Target, an FeS cluster biogenesis domain-containing protein from Lacticaseibacillus pantheris (possibly a single domain of it): MINMEIRFDDATSKFIQDRLGDNKLLLTFEDGVGPYSQHAMMHMQTQFTVNIVKPDADTSDYDLTINSNLGPVLVKGYSSDYLDPHLSLHNNASDGSWSLHGDVGVLDDDVHFIDFITNERK

Starting design, an 81-residue minibinder: MLTEDELWERYHEHAQRLVDAWKRLGPDSRAARKIFLRALEELREAYLDYLEYGDFDFDAEAERILARARGEIEEVVRAAA

Predicted structure:
């Protein structure tokens, strides 16, 4: 049983809530597995992205659901080996970048947001 | 010599096969999961190495990684049974 949660700070919460609606929120380990991993992320040091997908989108790879202040977040269960029980996502006000933090410190200092609602054709 | 798009397609297919193999052979084994994750990292490294150098047969290297991972997962699952 994995007890894990993520807290989005005020800035990231507002950004996501403005776009989320009734869609699903993902935390994606960028390993090339599944329909939402993109090769551009493989070239960067980005390990994780935050995504939104339609309610009926294929999320079969995301078999772990964790709690957040924005509702449920779907995660690839095996990627939990790279995460901590208490996660937070922070907006860097100076440059607008996002970072993922865990109990041990910064897990990913260049988290990208990807909206698969407006680009669902691809 | 693969284009970047072809390489991505090949990598994506091999990664899916690796995940599928792990799920079939030992998804409840923590040892098997660690073997799977290490193999996935090796596959990603091969992808990045090919992008930079392009001096080897990517599919052959990917198949070698998958075959070794399958064998190791099978061994740890069998040993635990």
């Amino acid at each position: 049983m994995i007890n894990m949660e993520i807290r989005f700070d005020d800035a990231t919460s507002k950004f996501i809530q403005d776009r989320l609606g009734d869609n699903k929120l993902l935390l994606t380990f960028e390993d090339g597995v599944g329909p939402y991993s993109q090769h551009a992320m493989m070239h960067m040091q980005t390990q994780f992205t935050v995504n939104i997908v339609k309610p009926d989108a294929d999320t079969s790879d995301y078999d772990l659901t964790i709690n957040s202040n924005l509702g449920p977040v779907l995660v690839k269960g095996y990627s939990s080996d790279y995460l901590d029980p208490h996660l937070s996502l922070h907006n860097n006000a100076s440059d607008g970048s996002w970072s993922l933090h865990g109990d041990v410190g910064v897990l990913d200092d260049d988290v990208h947001f990807i909206d698969f609602i407006t680009n669902e054709r691809k | 010599m693969l284009t970047e798009d072809e390489l991505w397609e090949r990598y994506h297919e091999h990664a899916q096969r690796l995940v599928d193999a792990w799920k079939r052979l030992g998804p409840d084994s923590r040892a098997a999961r660690k073997i799977f994750l290490r193999a996935l990292e090796e596959l990603r490294e091969a992808y990045l190495d090919y992008l930079e150098y392009g001096d080897f047969d990517f599919d052959a290297e990917a198949e070698r990684i998958l075959a070794r991972a399958r064998g190791e997962i099978e061994e740890v699952v069998r040993a635990a049974a």

The site comprises a long target loop from Asp31 to Gln47, Asp61 on another loop, and a helical patch bearing Tyr78, Asp81 and Tyr82. The binder's first helix lies along the long loop, while its second reaches from the helical patch to target Met42 and His43. All structures are computed, and each reported shift in binding reflects how a predictive model rates that interface, with nothing measured. Every change is made in the binder, and each mutant is built on and compared with the incumbent, the best design up to that point.

K23E makes the modelled interaction much weaker. Lys23, on the first helix, only grazes target Asp61, but a glutamate there puts one negative charge near another. Repulsion is the likely cost, and the hydrogen bond from binder Glu4 to target His39 also disappears.

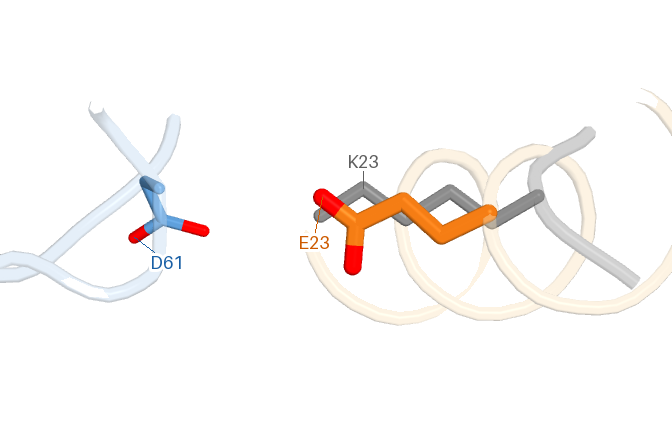
K23E near target Asp61, with the old side chain in gray, the new one in orange and target residues in blue. The close-ups each come from a single predicted structure, whose polar contacts are dashed; the description keeps to bonds found in a majority of the models.

Y47I ranks far worse. On the second helix, Tyr47 rests against target Met42 and hydrogen-bonds to His43, whereas the shorter, branched isoleucine keeps no stable contact and probably cannot span the gap. The first helix gains some contacts with the loop, but binder Glu4 lets go of target His39 and Trp8 leaves target Gln38.

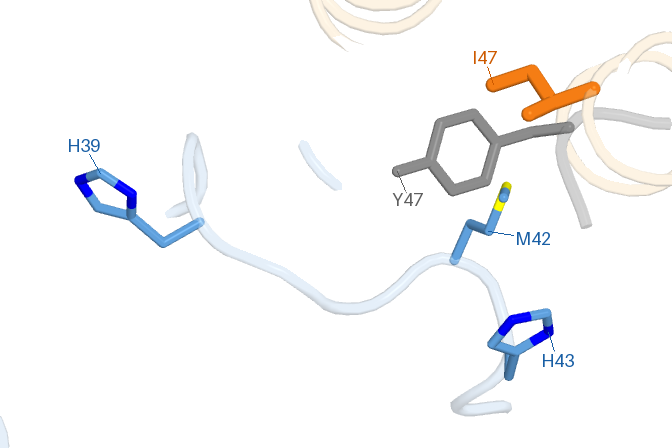
Y47I with target His39, Met42 and His43.

With R33P, the design is less likely to bind, by the model. Arg33 of the second helix lies against target Tyr78 and forms a salt bridge with Asp81, and proline does neither. Lacking a backbone NH, it may also disturb the helix. A new hydrogen bond from binder Arg44 to the backbone of target Met42 does not make up the difference.

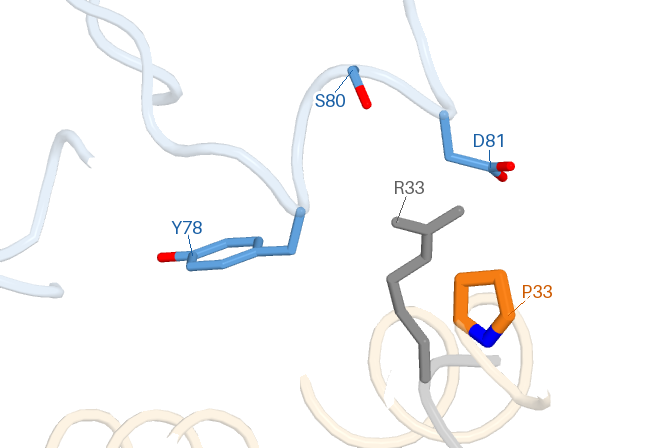
R33P with target Tyr78, Ser80 and Asp81.

H12R underperforms by a wide margin in silico. His12, on the first helix, hydrogen-bonds to the backbone of target Gly32 and sits against Gly34. The model cannot place the mutant reliably, so there are no new contacts to interpret. The longer arginine may be hard to accommodate among the neighbors it has in this design.

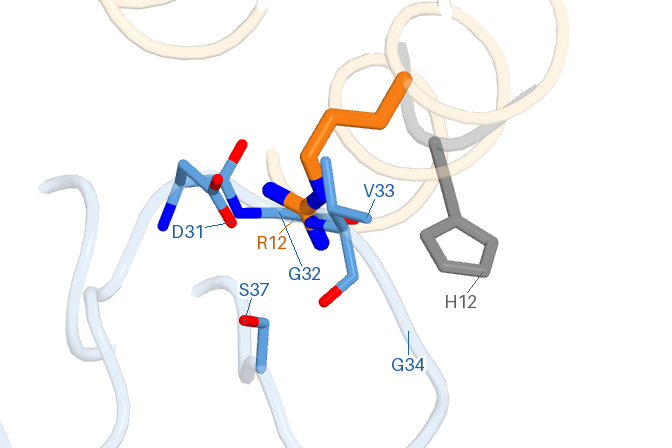
H12R laid onto the earlier design's pose, with the target loop from Asp31 to Gly34 and Ser37.

R44K ranks better and becomes the incumbent. Arginine and lysine at this second-helix position both lean on target Met42, and both are positively charged. Lysine's slimmer tip may fit more easily beside the loop, but the contacts themselves do not explain the gain.

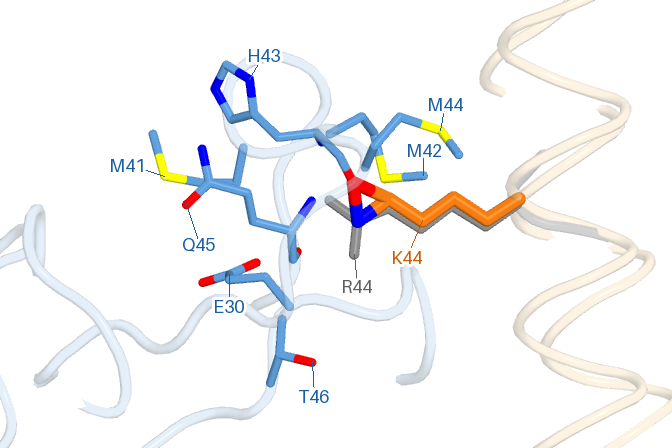
R44K with the target loop from Met41 to Thr46.

The modelled interaction weakens sharply with Q16I. Gln16, on the first helix, touches target Val33 and hydrogen-bonds to the backbone of Gly34. Isoleucine loses both contacts, and binder Trp8 comes away from target Ser37. Glycines leave their backbone exposed, so this stretch probably needs a polar partner such as an amide.

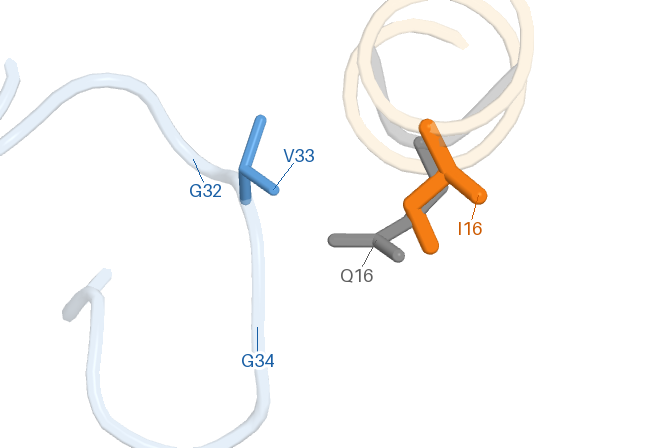
Q16I with target Gly32, Val33 and Gly34.

E4L underperforms the incumbent in silico. Near the start of the first helix, Glu4 rests on target His39, while leucine makes no lasting contact. A carboxylate is plausibly the better neighbor for a polar imidazole ring.

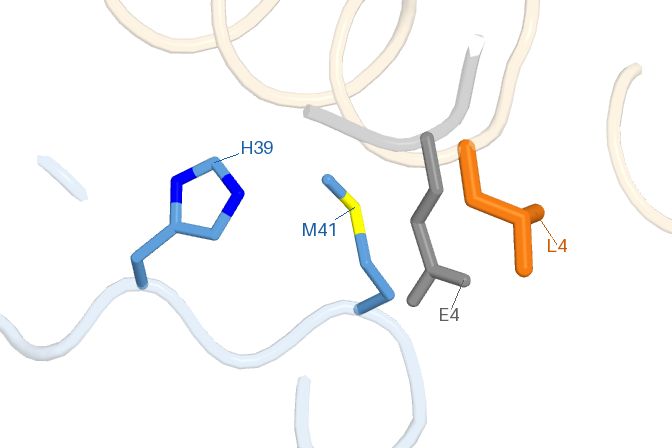
E4L with target His39 and Met41.

Together, E4M, D5A, R33Q and L48I make binding far less likely, by the model. Binder Met4 and Ala5 both fall away from target His39, and Gln33 stays on target Tyr78 but has no charge to pair with Asp81. Ile48 gains contact with target Met44, while binder Trp8, Tyr11 and Lys44 leave target Met42, the latter two now meeting Met41. The lost salt bridge may contribute, but the changes cannot be judged separately.

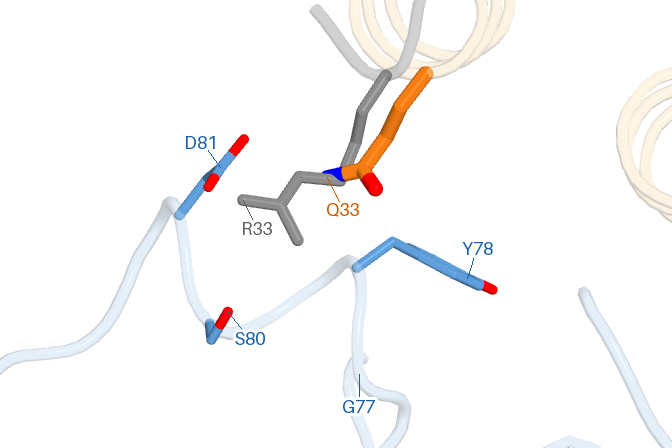
R33Q with target Gly77, Tyr78, Ser80 and Asp81.

V19Y leaves the modelled interaction about as strong as before and is not kept. Val19 of the first helix contacts target Val33 and Tyr78. Tyrosine retains these and extends to hydrogen-bond with target Asp61, but binder Lys23 loses the salt bridge it makes to that aspartate in the incumbent. The gain and loss may roughly cancel.

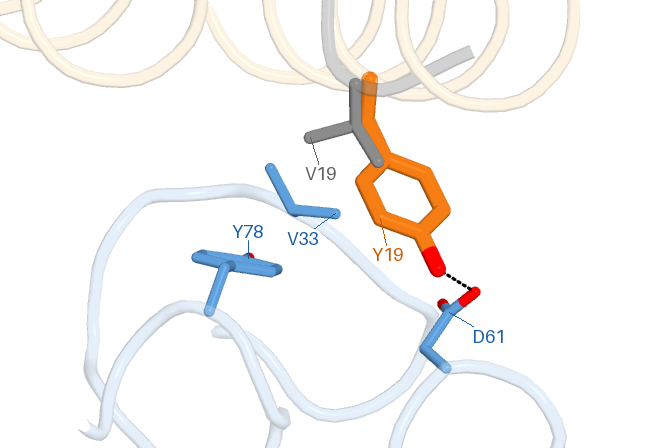
V19Y with target Val33, Asp61 and Tyr78.

V19H ranks about level with the incumbent, which stays. Histidine also lies against target Val33 and Tyr78, and the bridge from binder Lys23 to target Asp61 again goes. Elsewhere, binder Ala15 meets target Gly32 and Lys44 engages target Met44. Position 19 appears to accept a ring without benefiting from it in this setting.

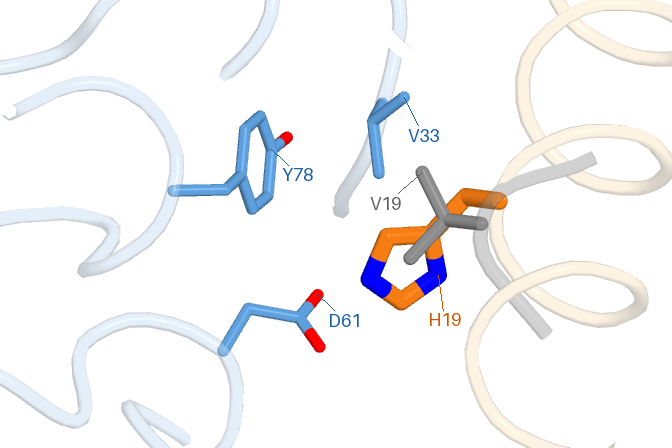
V19H with target Val33, Asp61 and Tyr78.

E45Q lowers the modelled likelihood of binding. Neither glutamate nor glutamine at this second-helix position holds a stable contact with the target, so the interface offers no direct explanation. The lost negative charge could matter indirectly, perhaps within the binder.

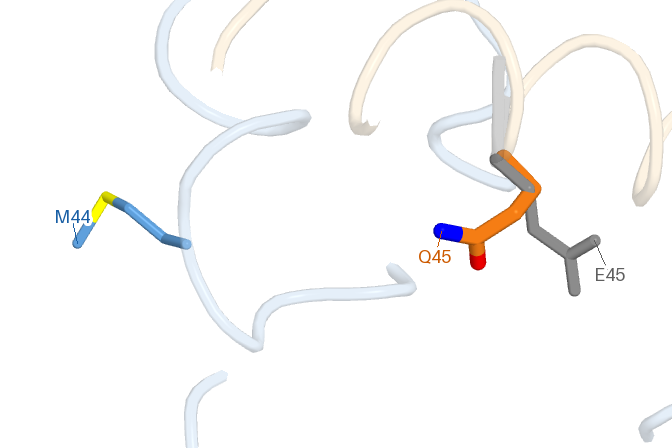
E45Q near target Met44.

The combination of E4K, K23L, F36N and E41L ranks far worse, and the model finds no dependable placement for it. In the incumbent, Glu4 touches target His39, Lys23 pairs with target Asp61, Phe36 lies on target Tyr78 and Glu41 brushes target Tyr82. Removing a charge pair and an aromatic contact at once could be costly, though no single change can be blamed.

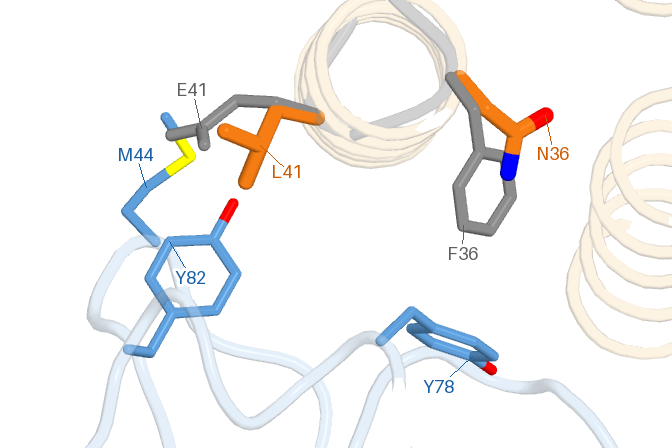
E41L and F36N laid onto the earlier design's pose, with target Met44, Tyr78 and Tyr82.

H12Q, W22L, Y47L and L48M jointly weaken the modelled interaction. Gln12 preserves the hydrogen bond to the backbone of target Gly32, but Leu22 scarcely reaches target Tyr78, which the larger tryptophan contacts. Binder Leu47, Met48 and Leu51 gather on target Met42 as Tyr11 and Lys44 leave it, and binder Gln16 loses its bond to target Gly34. The added hydrophobic contacts seem not to repay these losses, whose individual weights are unknown.

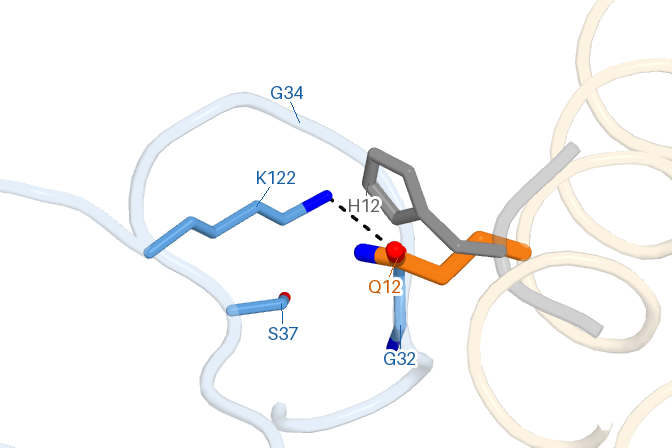
H12Q with target Gly32, Gly34, Ser37 and Lys122.

By the model, L37K is much less likely to bind. Leu37 of the second helix nestles against target Tyr78, Asp81 and Tyr82. Lysine gains a salt bridge to Asp81 but gives up Tyr78. Hydrophobic contact with that ring appears to be worth more here than another charge pair, particularly as binder Arg33 already serves the aspartate.

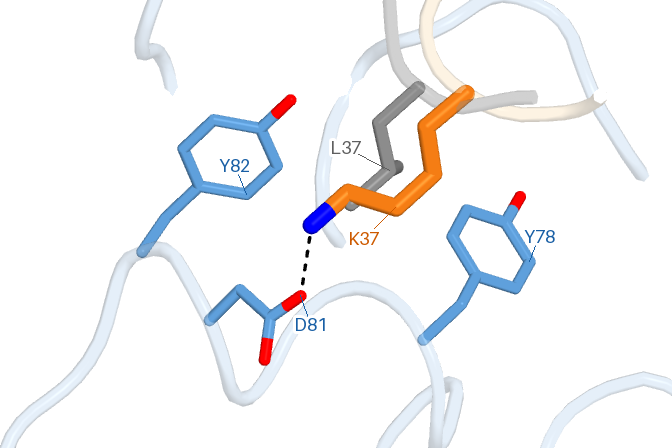
L37K with target Tyr78, Asp81 and Tyr82.

A mutant carrying Y11F, K34E, E41D and L48A falls far behind in silico, with its position on the target left uncertain. Phenylalanine lacks the hydroxyl with which Tyr11 can bond to the backbone of target Asp31, and K34E reverses a charge paired with target Asp81. Either could hurt, but neither is isolated from the shortening of binder Glu41 and Leu48, which have little or no target contact in the incumbent.

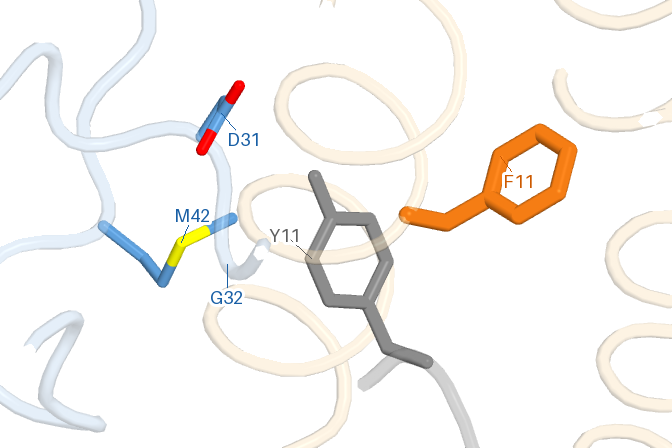
Y11F laid onto the earlier design's pose, with target Asp31, Gly32 and Met42.

H12R, Q16N, V19Y and R33K together outperform the incumbent in silico, and all are carried forward. Arg12 and Asn16 each hydrogen-bond to the backbones of target Gly32 and Gly34, where His12 reaches only the former and Gln16 only the latter. Tyr19 adds a bond to target Asp61, and Lys33 keeps arginine's contacts with target Tyr78 and Asp81. Binder Trp8 and Tyr11 leave target Met42, while Tyr11 and Lys44 meet target Met41.

Alone, H12R ranks far worse in the starting design and V19Y is neutral in a later one, so context evidently matters. The shorter Asn16 may leave room for Arg12 one helical turn away, although no mutant tests that pair by itself.

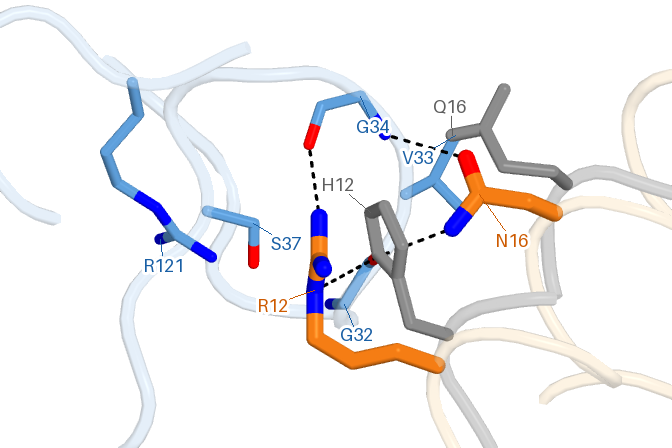
H12R and Q16N with target Gly32, Val33, Gly34, Ser37 and Arg121.

E45D makes no appreciable difference to the ranking and is set aside. Like glutamate, aspartate has no stable target contact, though binder Lys44 loses its hydrogen bond to the backbone of target Met44. Taken with E45Q, this hints that charge matters more than length at position 45.

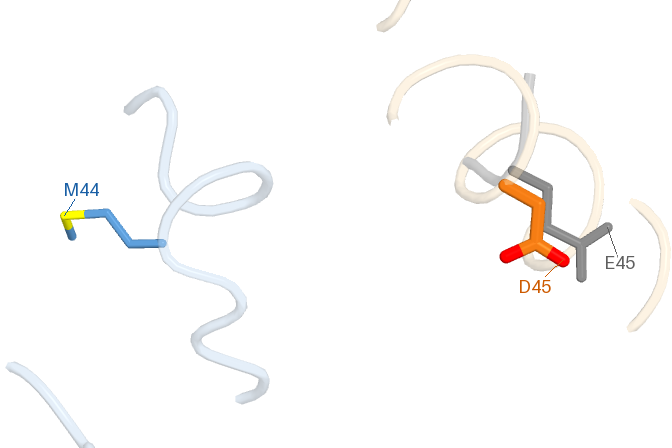
E45D near target Met44.

Y11H strengthens the modelled interaction and gives a new incumbent. On the first helix, histidine keeps tyrosine's hydrogen bond to the backbone of target Asp31 and its contact with Met41, but no longer presses against Asp31. Binder Arg12 trades its bond to target Gly32 for close packing there. A smaller ring that still donates a hydrogen bond may fit the loop more comfortably, though the contacts leave this uncertain.

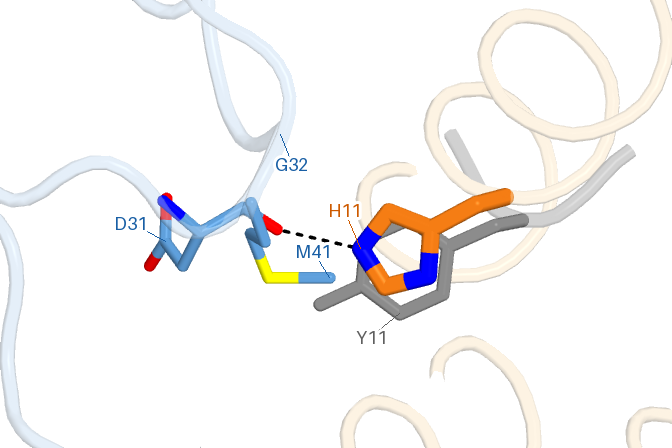
Y11H with target Asp31, Gly32 and Met41.

This mutant is the best overall. It carries Y11H, H12R, Q16N, V19Y, R33K and R44K, ranks far better than the starting design and has a confidently predicted interface.

Final design: MLTEDELWERHREHANRLYDAWKRLGPDSRAAKKIFLRALEELKEAYLDYLEYGDFDFDAEAERILARARGEIEEVVRAAA

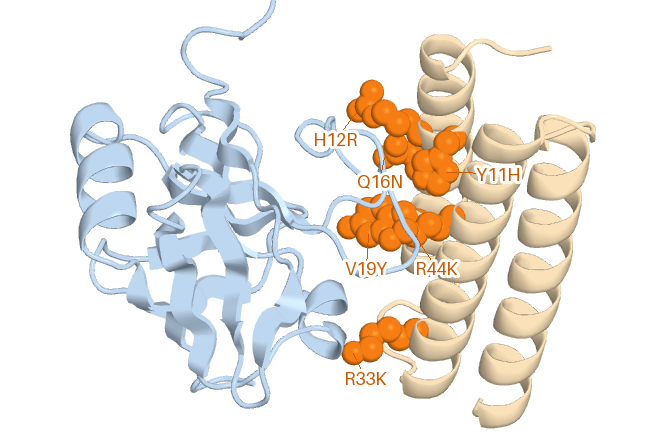
The final complex, with the target in pale blue, the binder in pale orange and side chains that differ from the start as orange spheres.

Against this target, the predictions favor hydrogen-bond donors facing the exposed backbone from Asp31 to Ser37. Binder His11, Arg12 and Asn16 provide them, with Arg12 favored only in combination with other changes. Further along the loop, binder Trp8 spreads over target Gln38 to Met41, Tyr47 reaches target Met41, and Leu48 covers target Met42 to Met44. Lysine is preferred to arginine at binder position 44, and in the final design it bonds to the target backbone from His43 to Gln45.

Around target Tyr78, the favored design supplies hydrophobic and aromatic side chains at binder positions 19, 22, 36 and 37, with the clearest evidence for Leu37. A positive side chain at position 33 pairs with target Asp81, and Tyr19 offers a hydroxyl to target Asp61. The predictions disfavor an acid at position 23, proline at 33, lysine at 37 and isoleucine at 16 or 47. They also argue against replacing Glu4 with leucine or neutralizing Glu45, even though neither residue has a stable target contact in every modelled design.